The starting design is a 90-residue minibinder that lays its second helix across strands and loops of its target, the archaeal nickel uptake substrate-specific transmembrane region.

Target: MSDHLLWVEIKDNVAPRTLHRAYCFFGHPSVASSLYAPLMDEAYLLIPKGEKIGLELQKGSWLPGYGHAEHLFADIMFFWQGDYRFVSIRSPGVYDLGWHGARSDPFLSINYAKAVIHAGDGPNRNWDAGLPLELIPDRAPYALEAGEEVNINVKFLGQPVRASCTASYWTWDEHGDKRVQRGDAEENGDFCVKLSQGGLWFVDAAYSLPEPGIWKATHSLANFFKSGDMLPYNTKRYKTTLSLWVR

Starting design: DDDDEVDVDENDPDFSASLKKLLKSLKKLGIKFKLKKKKSKSSKTFVLTLAEENLQRASTKALSYGAQLEVNGNKIELTFPDDDDDDDDD

Modelled complex:
């Protein structure tokens, strides 16, 4: 669905040479029953030295606290001190609300997710992963506390853009509104987030380009298409998510 | 550290499919290594010795193949608990 979010979860402060599990989720935040293991084009770790380390994700279907929850995961040991970026890139796919009776306007859905991990001592200021649509915090994302603000700069191909942004947090209260801020980034790409409470936060941005094309399906979806089908689209819709742990 | 490791025989019954996949992957990546086996009673623990700059990539590959690992200096101690001692399914 076009409202699904891709995000990653991993501890944001780690000691070198310790083992940690990174998770990738696709679904609605705070709704464990909505979670699915996404089809993933790529998952990788950017180490402090800048090298990209590919990750082979495994499927899981159960998590403590969540119960049944489809996901992907990888175990990681960090060796260098400094800042890492864990990146996941969902396999793109065409979606069309016309399949559900709305006006047909097919788009290519493109999803990125990032988390920053601080290992050992001292800040490393490399929080950029070089993604086509990217969220860059103005200060250490692993040192955020409730009551603070963080500015997130949204860039498309390295340039600030007015993207549609949301900030939300995970809650087990099924009746609570999880989306605490919604709006467009400023003309300079800035989206200022007020961190009203501790816990797991998601900042996401969406940016659409009127770039038509044809997608050769890499998977099947219900009765709408099969692997190998050639599906036209009118726009590319980029979405990106930055996961944050707030104290 | 020394003397608790022996050379590995490629016919070793503990030389699992997962370990073989790992070694192939490391060779494909151009990662130089030495492989030994611990003398311990468990006899299923292997030791990869490799340059410090390769620890991240090698450990990531080992974990992807289901290894349990511990790292001491530039040595990665590996166990593959998911591998079956029996052949494929009966």
């Amino acid at each position: 669905m076009s409202d699904h979010l891709l995000w990653v979860e991993i501890k944001d402060n780690v000691a070198p040479r310790t083992l940690h599990r990174a998770y990738c989720f696709f679904g609605h935040p705070s709704v464990a029953s909505s979670l699915y293991a996404p089809l993933m084009d790529e998952a990788y770790l950017l180490i402090p030295k800048g090298e990209k380390i590919g990750l082979e994700l495994q499927k899981g279907s159960w998590l403590p606290g969540y119960g049944h929850a489809e996901h992907l995961f990888a175990d990681i040991m960090f060796f260098w001190q400094g800042d890492y970026r864990f990146v996941s890139i969902r396999s793109p796919g065409v979606y069309d609300l016309g399949w559900h009776g709305a006006r047909s306007d097919p788009f290519l859905s493109i999803n990125y997710a990032k988390a920053v991990i601080h290992a050992g001592d001292g800040p490393n200021r490399n929080w950029d992963a070089g993604l086509p649509l990217e969220l860059i915090p103005d200060r250490a994302p692993y040192a955020l506390e409730a009551g603070e603000e963080v500015n997130i700069n949204v860039k498309f191909l390295g340039q600030p853009v007015r993207a549609s942004c949301t900030a939300s947090y995970w809650t087990w209260d099924e009746h609570g509104d999880k989306r605490v801020q919604r709006g467009d980034a400023e003309e300079n790409g800035d989206f200022c987030v007020k961190l009203s409470q501790g816990g797991l936060w998601f900042v996401d941005a969406a940016y659409s380009l009127p770039e038509p094309g044809i997608w050769k399906a890499t998977h099947s979806l219900a009765n709408f298409f099969k692997s190998g089908d050639m599906l036209p689209y009118n726009t590319k819709r980029y979405k990106t998510t930055l996961s944050l742990w707030v104290r | 550290d020394d003397d608790d490791e022996v050379d590995v025989d490629e016919n070793d019954p503990d030389f699992s499919a997962s370990l073989k996949k790992l070694l192939k992957s490391l060779k494909k990546l151009g990662i130089k290594f030495k492989l030994k086996k611990k003398k311990s009673k468990s006899s299923k623990t292997f030791v990869l010795t490799l340059a410090e700059e390769n620890l991240q990539r090698a450990s990531t590959k080992a974990l992807s193949y289901g290894a349990q690992l511990e790292v001491n200096g530039n040595k990665i101690e590996l166990t593959f608990p998911d591998d079956d001692d029996d052949d494929d399914d009966d």

Along that helix, binder L55, Q56 and S59 gather around target F79, binder R57 pairs with target E51, and binder L63 rests on a largely nonpolar patch. The binder's fourth strand covers target M77. Every structure and binding outcome here is computed, and none comes from measurement. Each round makes substitutions in the best binder so far, the incumbent.

Binder L63 sits against target L19, D75 and I76. Does L63→V reduce the binder's predicted affinity?

Prediction: Yes, it reduces it sharply. No reliable bound arrangement emerges. Valine is shorter and less comfortable in a helix, so it probably cannot fill this patch.

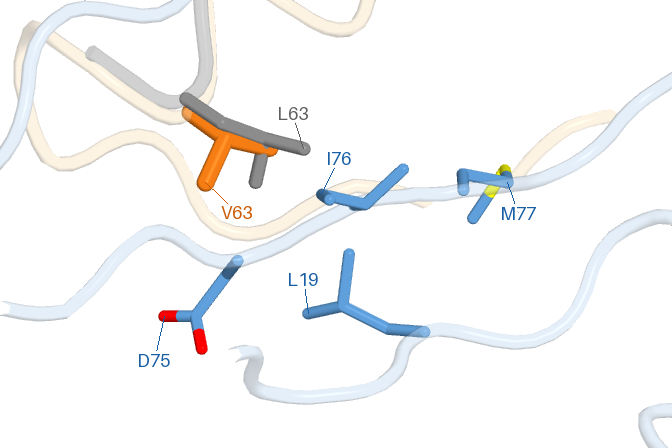
L63→V beside target L19, D75, I76 and M77, with the old side chain gray, the new one orange and target residues blue. The close-ups each come from a single predicted structure, whose polar contacts are dashed; the text goes by what most predictions agree on, which may be fewer bonds.

Binder S64 lies against target E56, while N72, on the fourth strand, grazes target R17. Judge S64→A/N72→E: does binding drop?

Prediction: No, modelled binding climbs, and both substitutions are kept. A64 still touches target E56 and adds a backbone hydrogen bond to target Q58. Alanine may steady the helix and glutamate may attract the nearby arginine, but their shares cannot be separated.

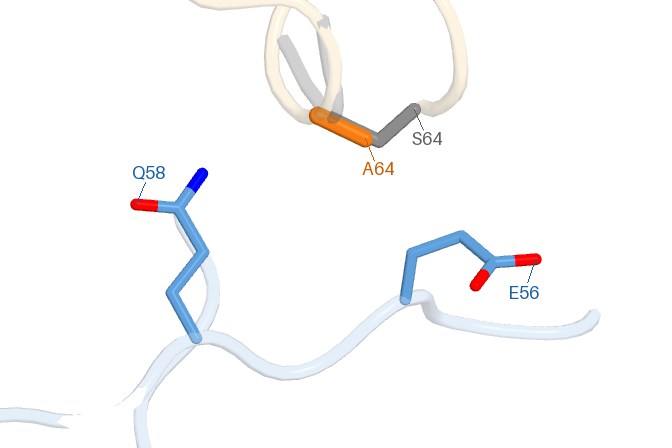
S64→A beside target E56 and Q58.

Binder K61 forms a salt bridge with target E56, while S25, in the first helix, has no lasting target contact. Could you say whether S25→L/K61→S tends to improve or spoil binding?

Prediction: It tends to spoil it. Neither new residue holds on to the target. The lost salt bridge is the likely cost, though L25 could also affect the binder's fold.

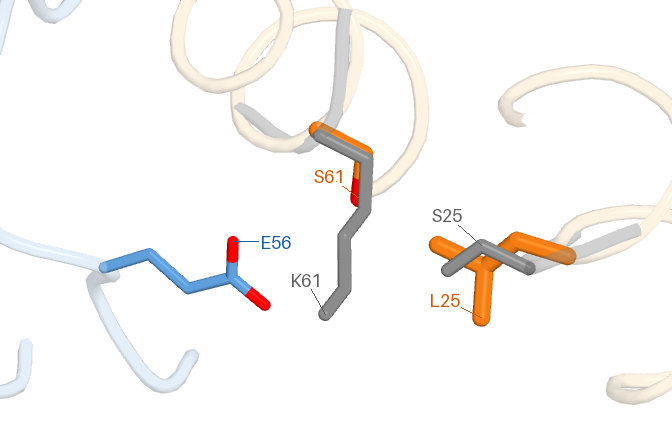
S25→L/K61→S, shown with target E56.

Binder Q56 touches target I47, I53 and F79 and hydrogen-bonds to the backbone of target M77 and F79. What verdict would you give Q56→M?

Prediction: Favourable; computed binding goes up, making this the incumbent. M56 nestles among target I53, F78, F79, W80 and Y84. A flexible, nonpolar chain apparently suits this aromatic pocket enough to outweigh losing the hydrogen bonds, along with the contacts of binder E52 with target W80 and binder T60 with target I53.

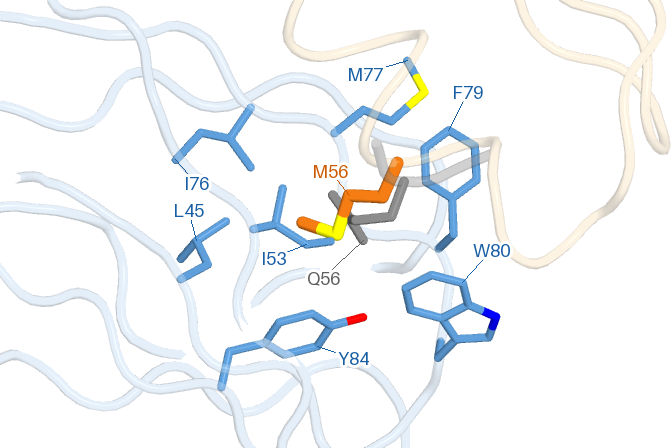
Q56→M among target I53, F79, W80, Y84 and their neighbours.

Binder S59 leans on target F79, and the backbone of loop residue G73 hydrogen-bonds to target R17. Does S59→F/G73→R reduce predicted affinity?

Prediction: Yes, it reduces it greatly. R73 keeps the backbone bond and F59 reaches target L19, M77 and F79, but binder L63 loses target L19 and I76. The large ring may crowd that leucine out.

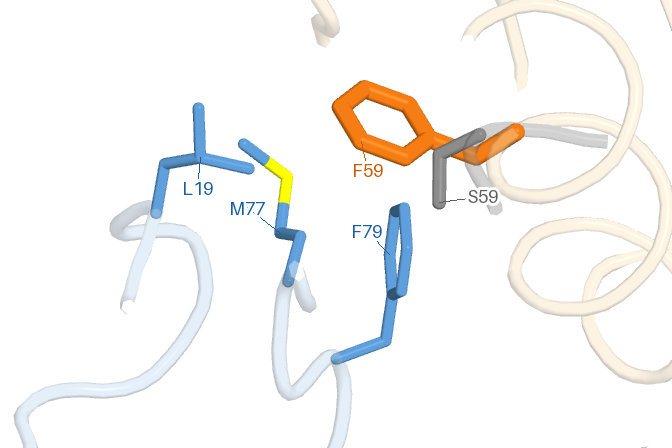
S59→F beside target L19, M77 and F79.

Binder T60 now touches target L55, and binder E53 skims target W80. Judge E53→M/T60→M: does binding drop?

Prediction: Yes, it drops. M53 stays peripheral and M60 spans target I53 and L55, while binder L63 loses target I76. Extra bulk at mid-helix plausibly disturbs the fit nearby.

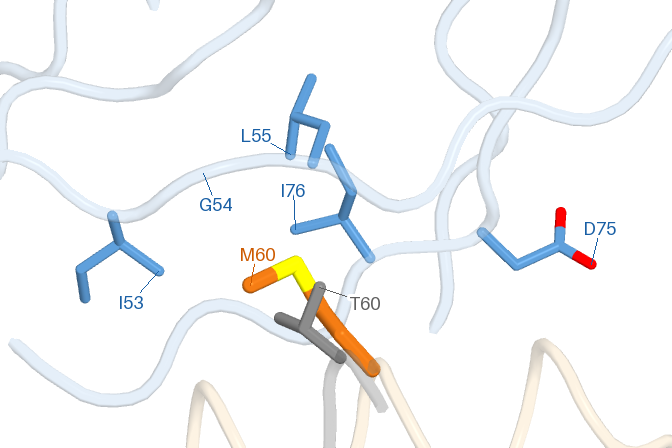
T60→M beside target I53, G54, L55, D75 and I76.

Binder L55 rests on target F79. Binder R57 pairs with target E51, touches target I53 and hydrogen-bonds to the backbone of target K52. Would you expect L55→E/R57→K to improve or spoil binding?

Prediction: It is expected to spoil it. E55 stays on target F79 and gains a salt bridge to target R17, while K57 keeps its charge pairing but loses the backbone bond. That loss, or a carboxylate against an aromatic ring, may outweigh the new bridge.

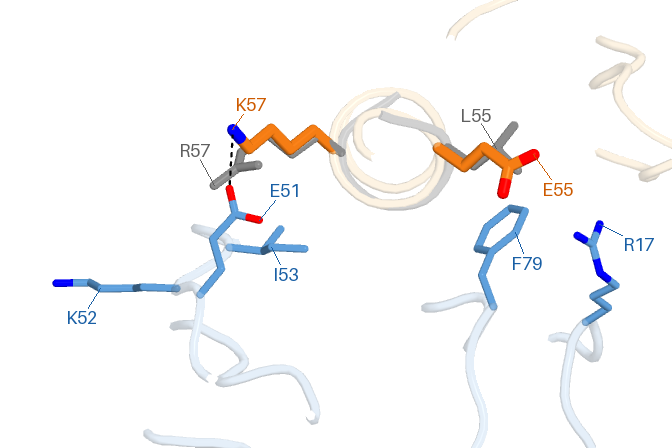
L55→E/R57→K with target R17, E51, K52, I53 and F79.

Binder A64 bonds through its backbone to target Q58, and binder E72 brushes target R17. What is your verdict on A64→K/E72→K?

Prediction: Unfavourable; modelled binding goes down. K64 forms a salt bridge with target E56, yet binder L63 slips off target I76. That shift could be responsible, as could the positive K72 lying near target R17.

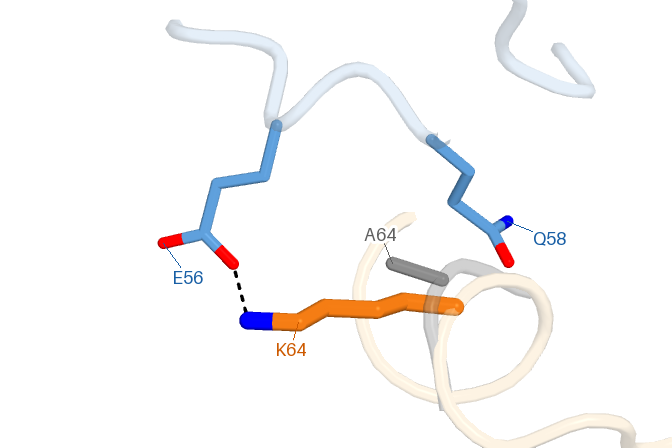
A64→K beside target E56 and Q58.

Binder E52 and E72 make only glancing contact with target W80 and R17, respectively. Does E52→T/E72→H reduce predicted affinity?

Prediction: Yes, and by a wide margin. Both new residues remain just as peripheral, so the contacts do not explain the fall.

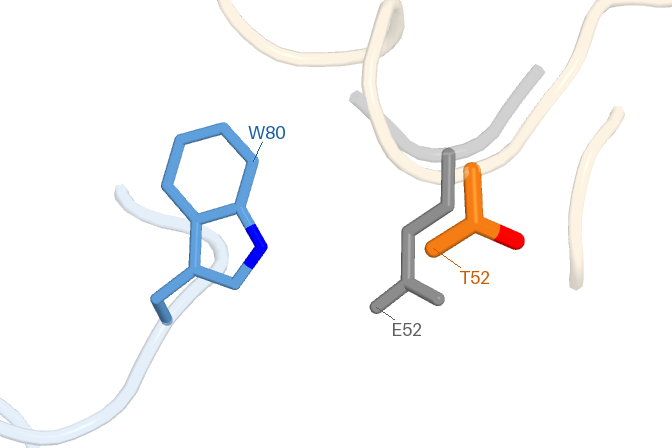
E52→T beside target W80.

Binder Y65 hardly reaches target E56, while V71, on the strand, covers target M77 and F79. Judge Y65→R/V71→S: does binding drop?

Prediction: No, computed binding climbs, and this becomes the incumbent. R65 forms a salt bridge with target E56, and S71 hydrogen-bonds to target R17 while still touching target F79. Binder E52 also gains a hydrogen bond to target W80, and binder A64 settles against target E56. Better polar pairing probably helps, through either substitution or both.

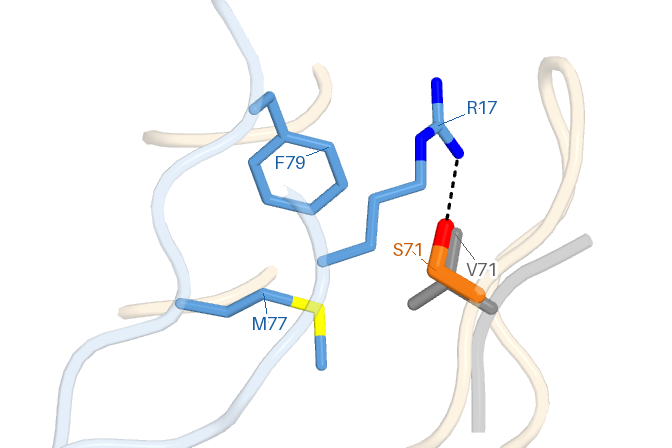
V71→S beside target R17, M77 and F79.

Binder E53 sits at the fringe of target W80. Could you say whether E53→W tends to improve or spoil binding?

Prediction: It tends to spoil it badly. The binder no longer docks in any convincing way, perhaps because so large a ring has no room beside the aromatic pocket.

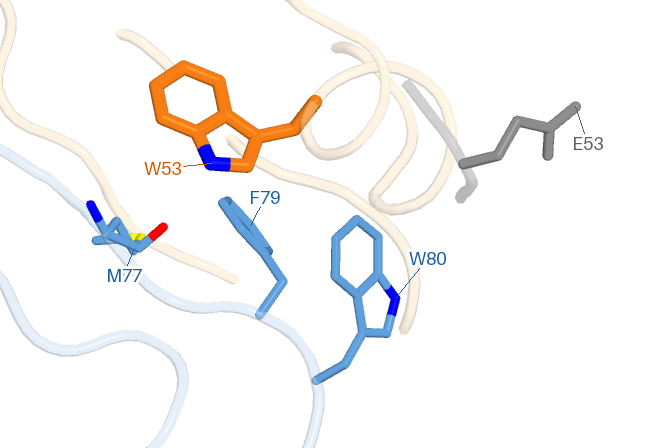
E53→W laid onto the earlier design's pose, with target M77, F79 and W80.

Binder M56 fills the aromatic pocket and binder R65 pairs with target E56. What verdict would you give M56→Q/R65→Y, which restores both starting residues?

Prediction: Unfavourable; expected binding goes down. Q56 bonds to the backbone of target M77 and touches target L45, but gives up target F78 and Y84. Y65 makes no lasting contact, and binder E52 loses its hydrogen bond. This fits the earlier preference for methionine, although both positions may contribute.

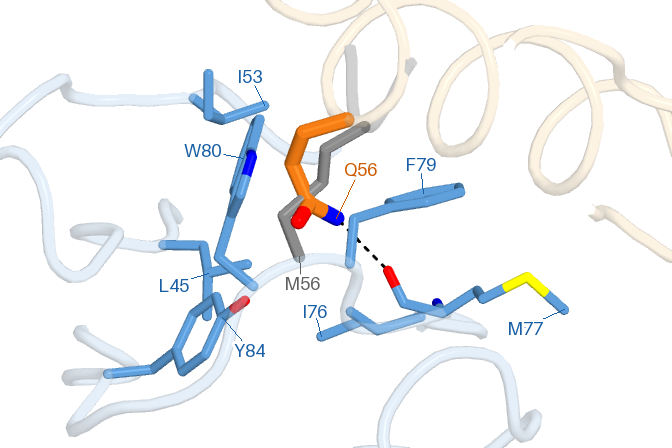
M56→Q among target L45, I53, M77, F79, W80 and Y84.

In the incumbent, R65 keeps its salt bridge to target E56. Does R65→K reduce predicted affinity?

Prediction: No, it leaves it about as is, and arginine stays. K65 only grazes target E56, suggesting that this bridge is dispensable, at least while a positive charge remains.

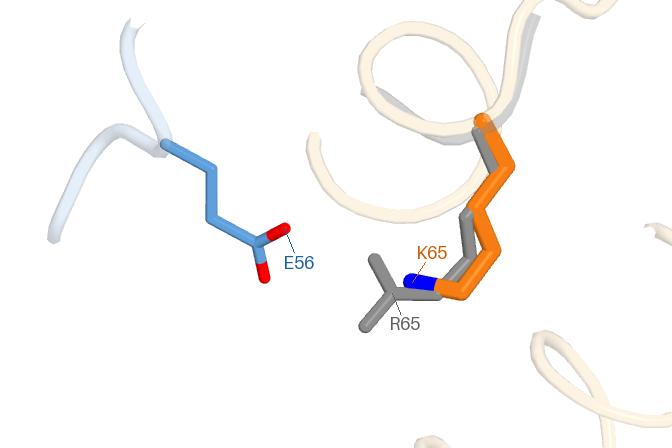
R65→K beside target E56.

Binder E72 lies just within reach of target R17. Judge E72→G: does binding drop?

Prediction: No, modelled binding holds steady, and the incumbent stands. G72 has the same faint contact. The glutamate seems to add little here, which hints that positions 64 and 52 matter more in the paired rounds involving it.

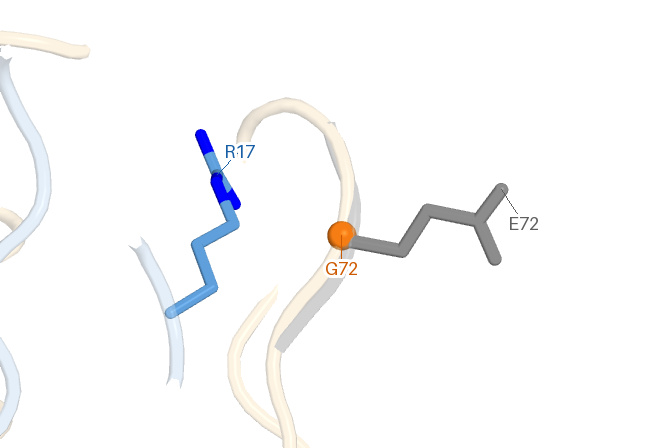
E72→G beside target R17.

Binder L55 and S71 both touch target F79, and S71 also bonds to target R17. Would L55→I/S71→I tend to improve or spoil binding?

Prediction: It tends to spoil it. Both isoleucines touch target F79, and I71 adds target M77, but target R17 loses its bonds to binder positions 71 and 73. Binder S59 leaves target F79, and binder E52 trades its bond to target W80 for contact with that phenylalanine. The added nonpolar contact apparently cannot repay the lost hydrogen bonds.

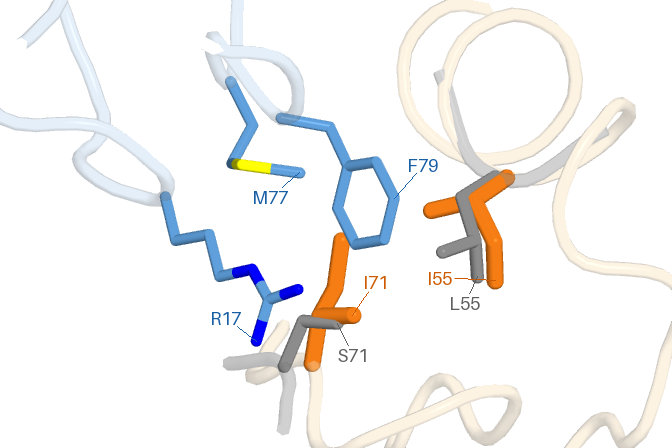
L55→I/S71→I with target R17, M77 and F79.

Binder K61 makes a salt bridge to target E56. What is your verdict on K61→N?

Prediction: Neutral; computed binding is roughly flat, and lysine is retained. N61 scarcely reaches target E56. Binder R65, absent in the round that tries serine here, may now cover for the lost bridge, or that earlier decline may come from S25→L.

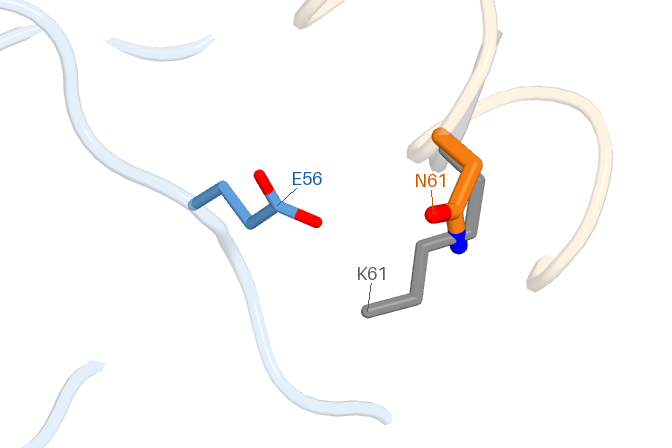
K61→N beside target E56.

Binder L69, on the fourth strand, lies against target M77. Does L69→I reduce predicted affinity?

Prediction: No, it leaves it much the same, so leucine stays. I69 keeps the contact, probably because isoleucine is similarly nonpolar and sits well in a strand.

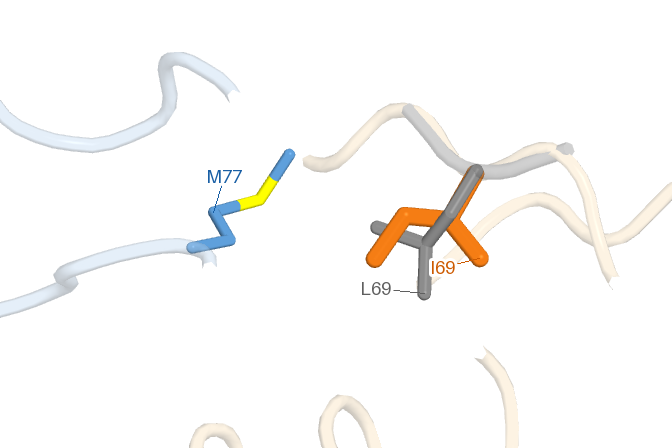
L69→I beside target M77.

The best design overall carries Q56→M/S64→A/Y65→R/V71→S/N72→E. It has a confidently modelled interface and is predicted to bind far better than the start.

Final design: DDDDEVDVDENDPDFSASLKKLLKSLKKLGIKFKLKKKKSKSSKTFVLTLAEENLMRASTKALARGAQLESEGNKIELTFPDDDDDDDDD

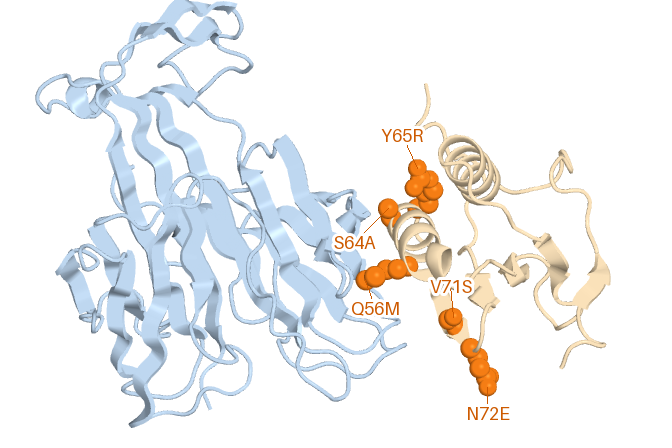
The final complex, with the target pale blue, the binder pale orange and side chains that differ from the start as orange spheres.

The predictions favour two nonpolar anchors on the binder's second helix: methionine at 56, in the pocket of target I53, F78, F79, W80 and Y84, and leucine at 63, against target L19, D75 and I76. Binder L55 and an aliphatic residue at 69 cover target F79 and M77.

Around that core they favour polar partners: binder R57 for target E51 and the K52 backbone, binder S71 and the G73 backbone for target R17, and binder E52 for target W80. Target E56 seems adequately served by one salt bridge, from binder position 61 or 65.

They also favour small residues at binder positions 59, 60 and 64, where larger ones, each tried alongside another substitution, accompany a loosened L63. The other things to avoid are valine at 63, tryptophan at 53, the E52→T/E72→H pair, and new contacts that cost the hydrogen bonds to target R17.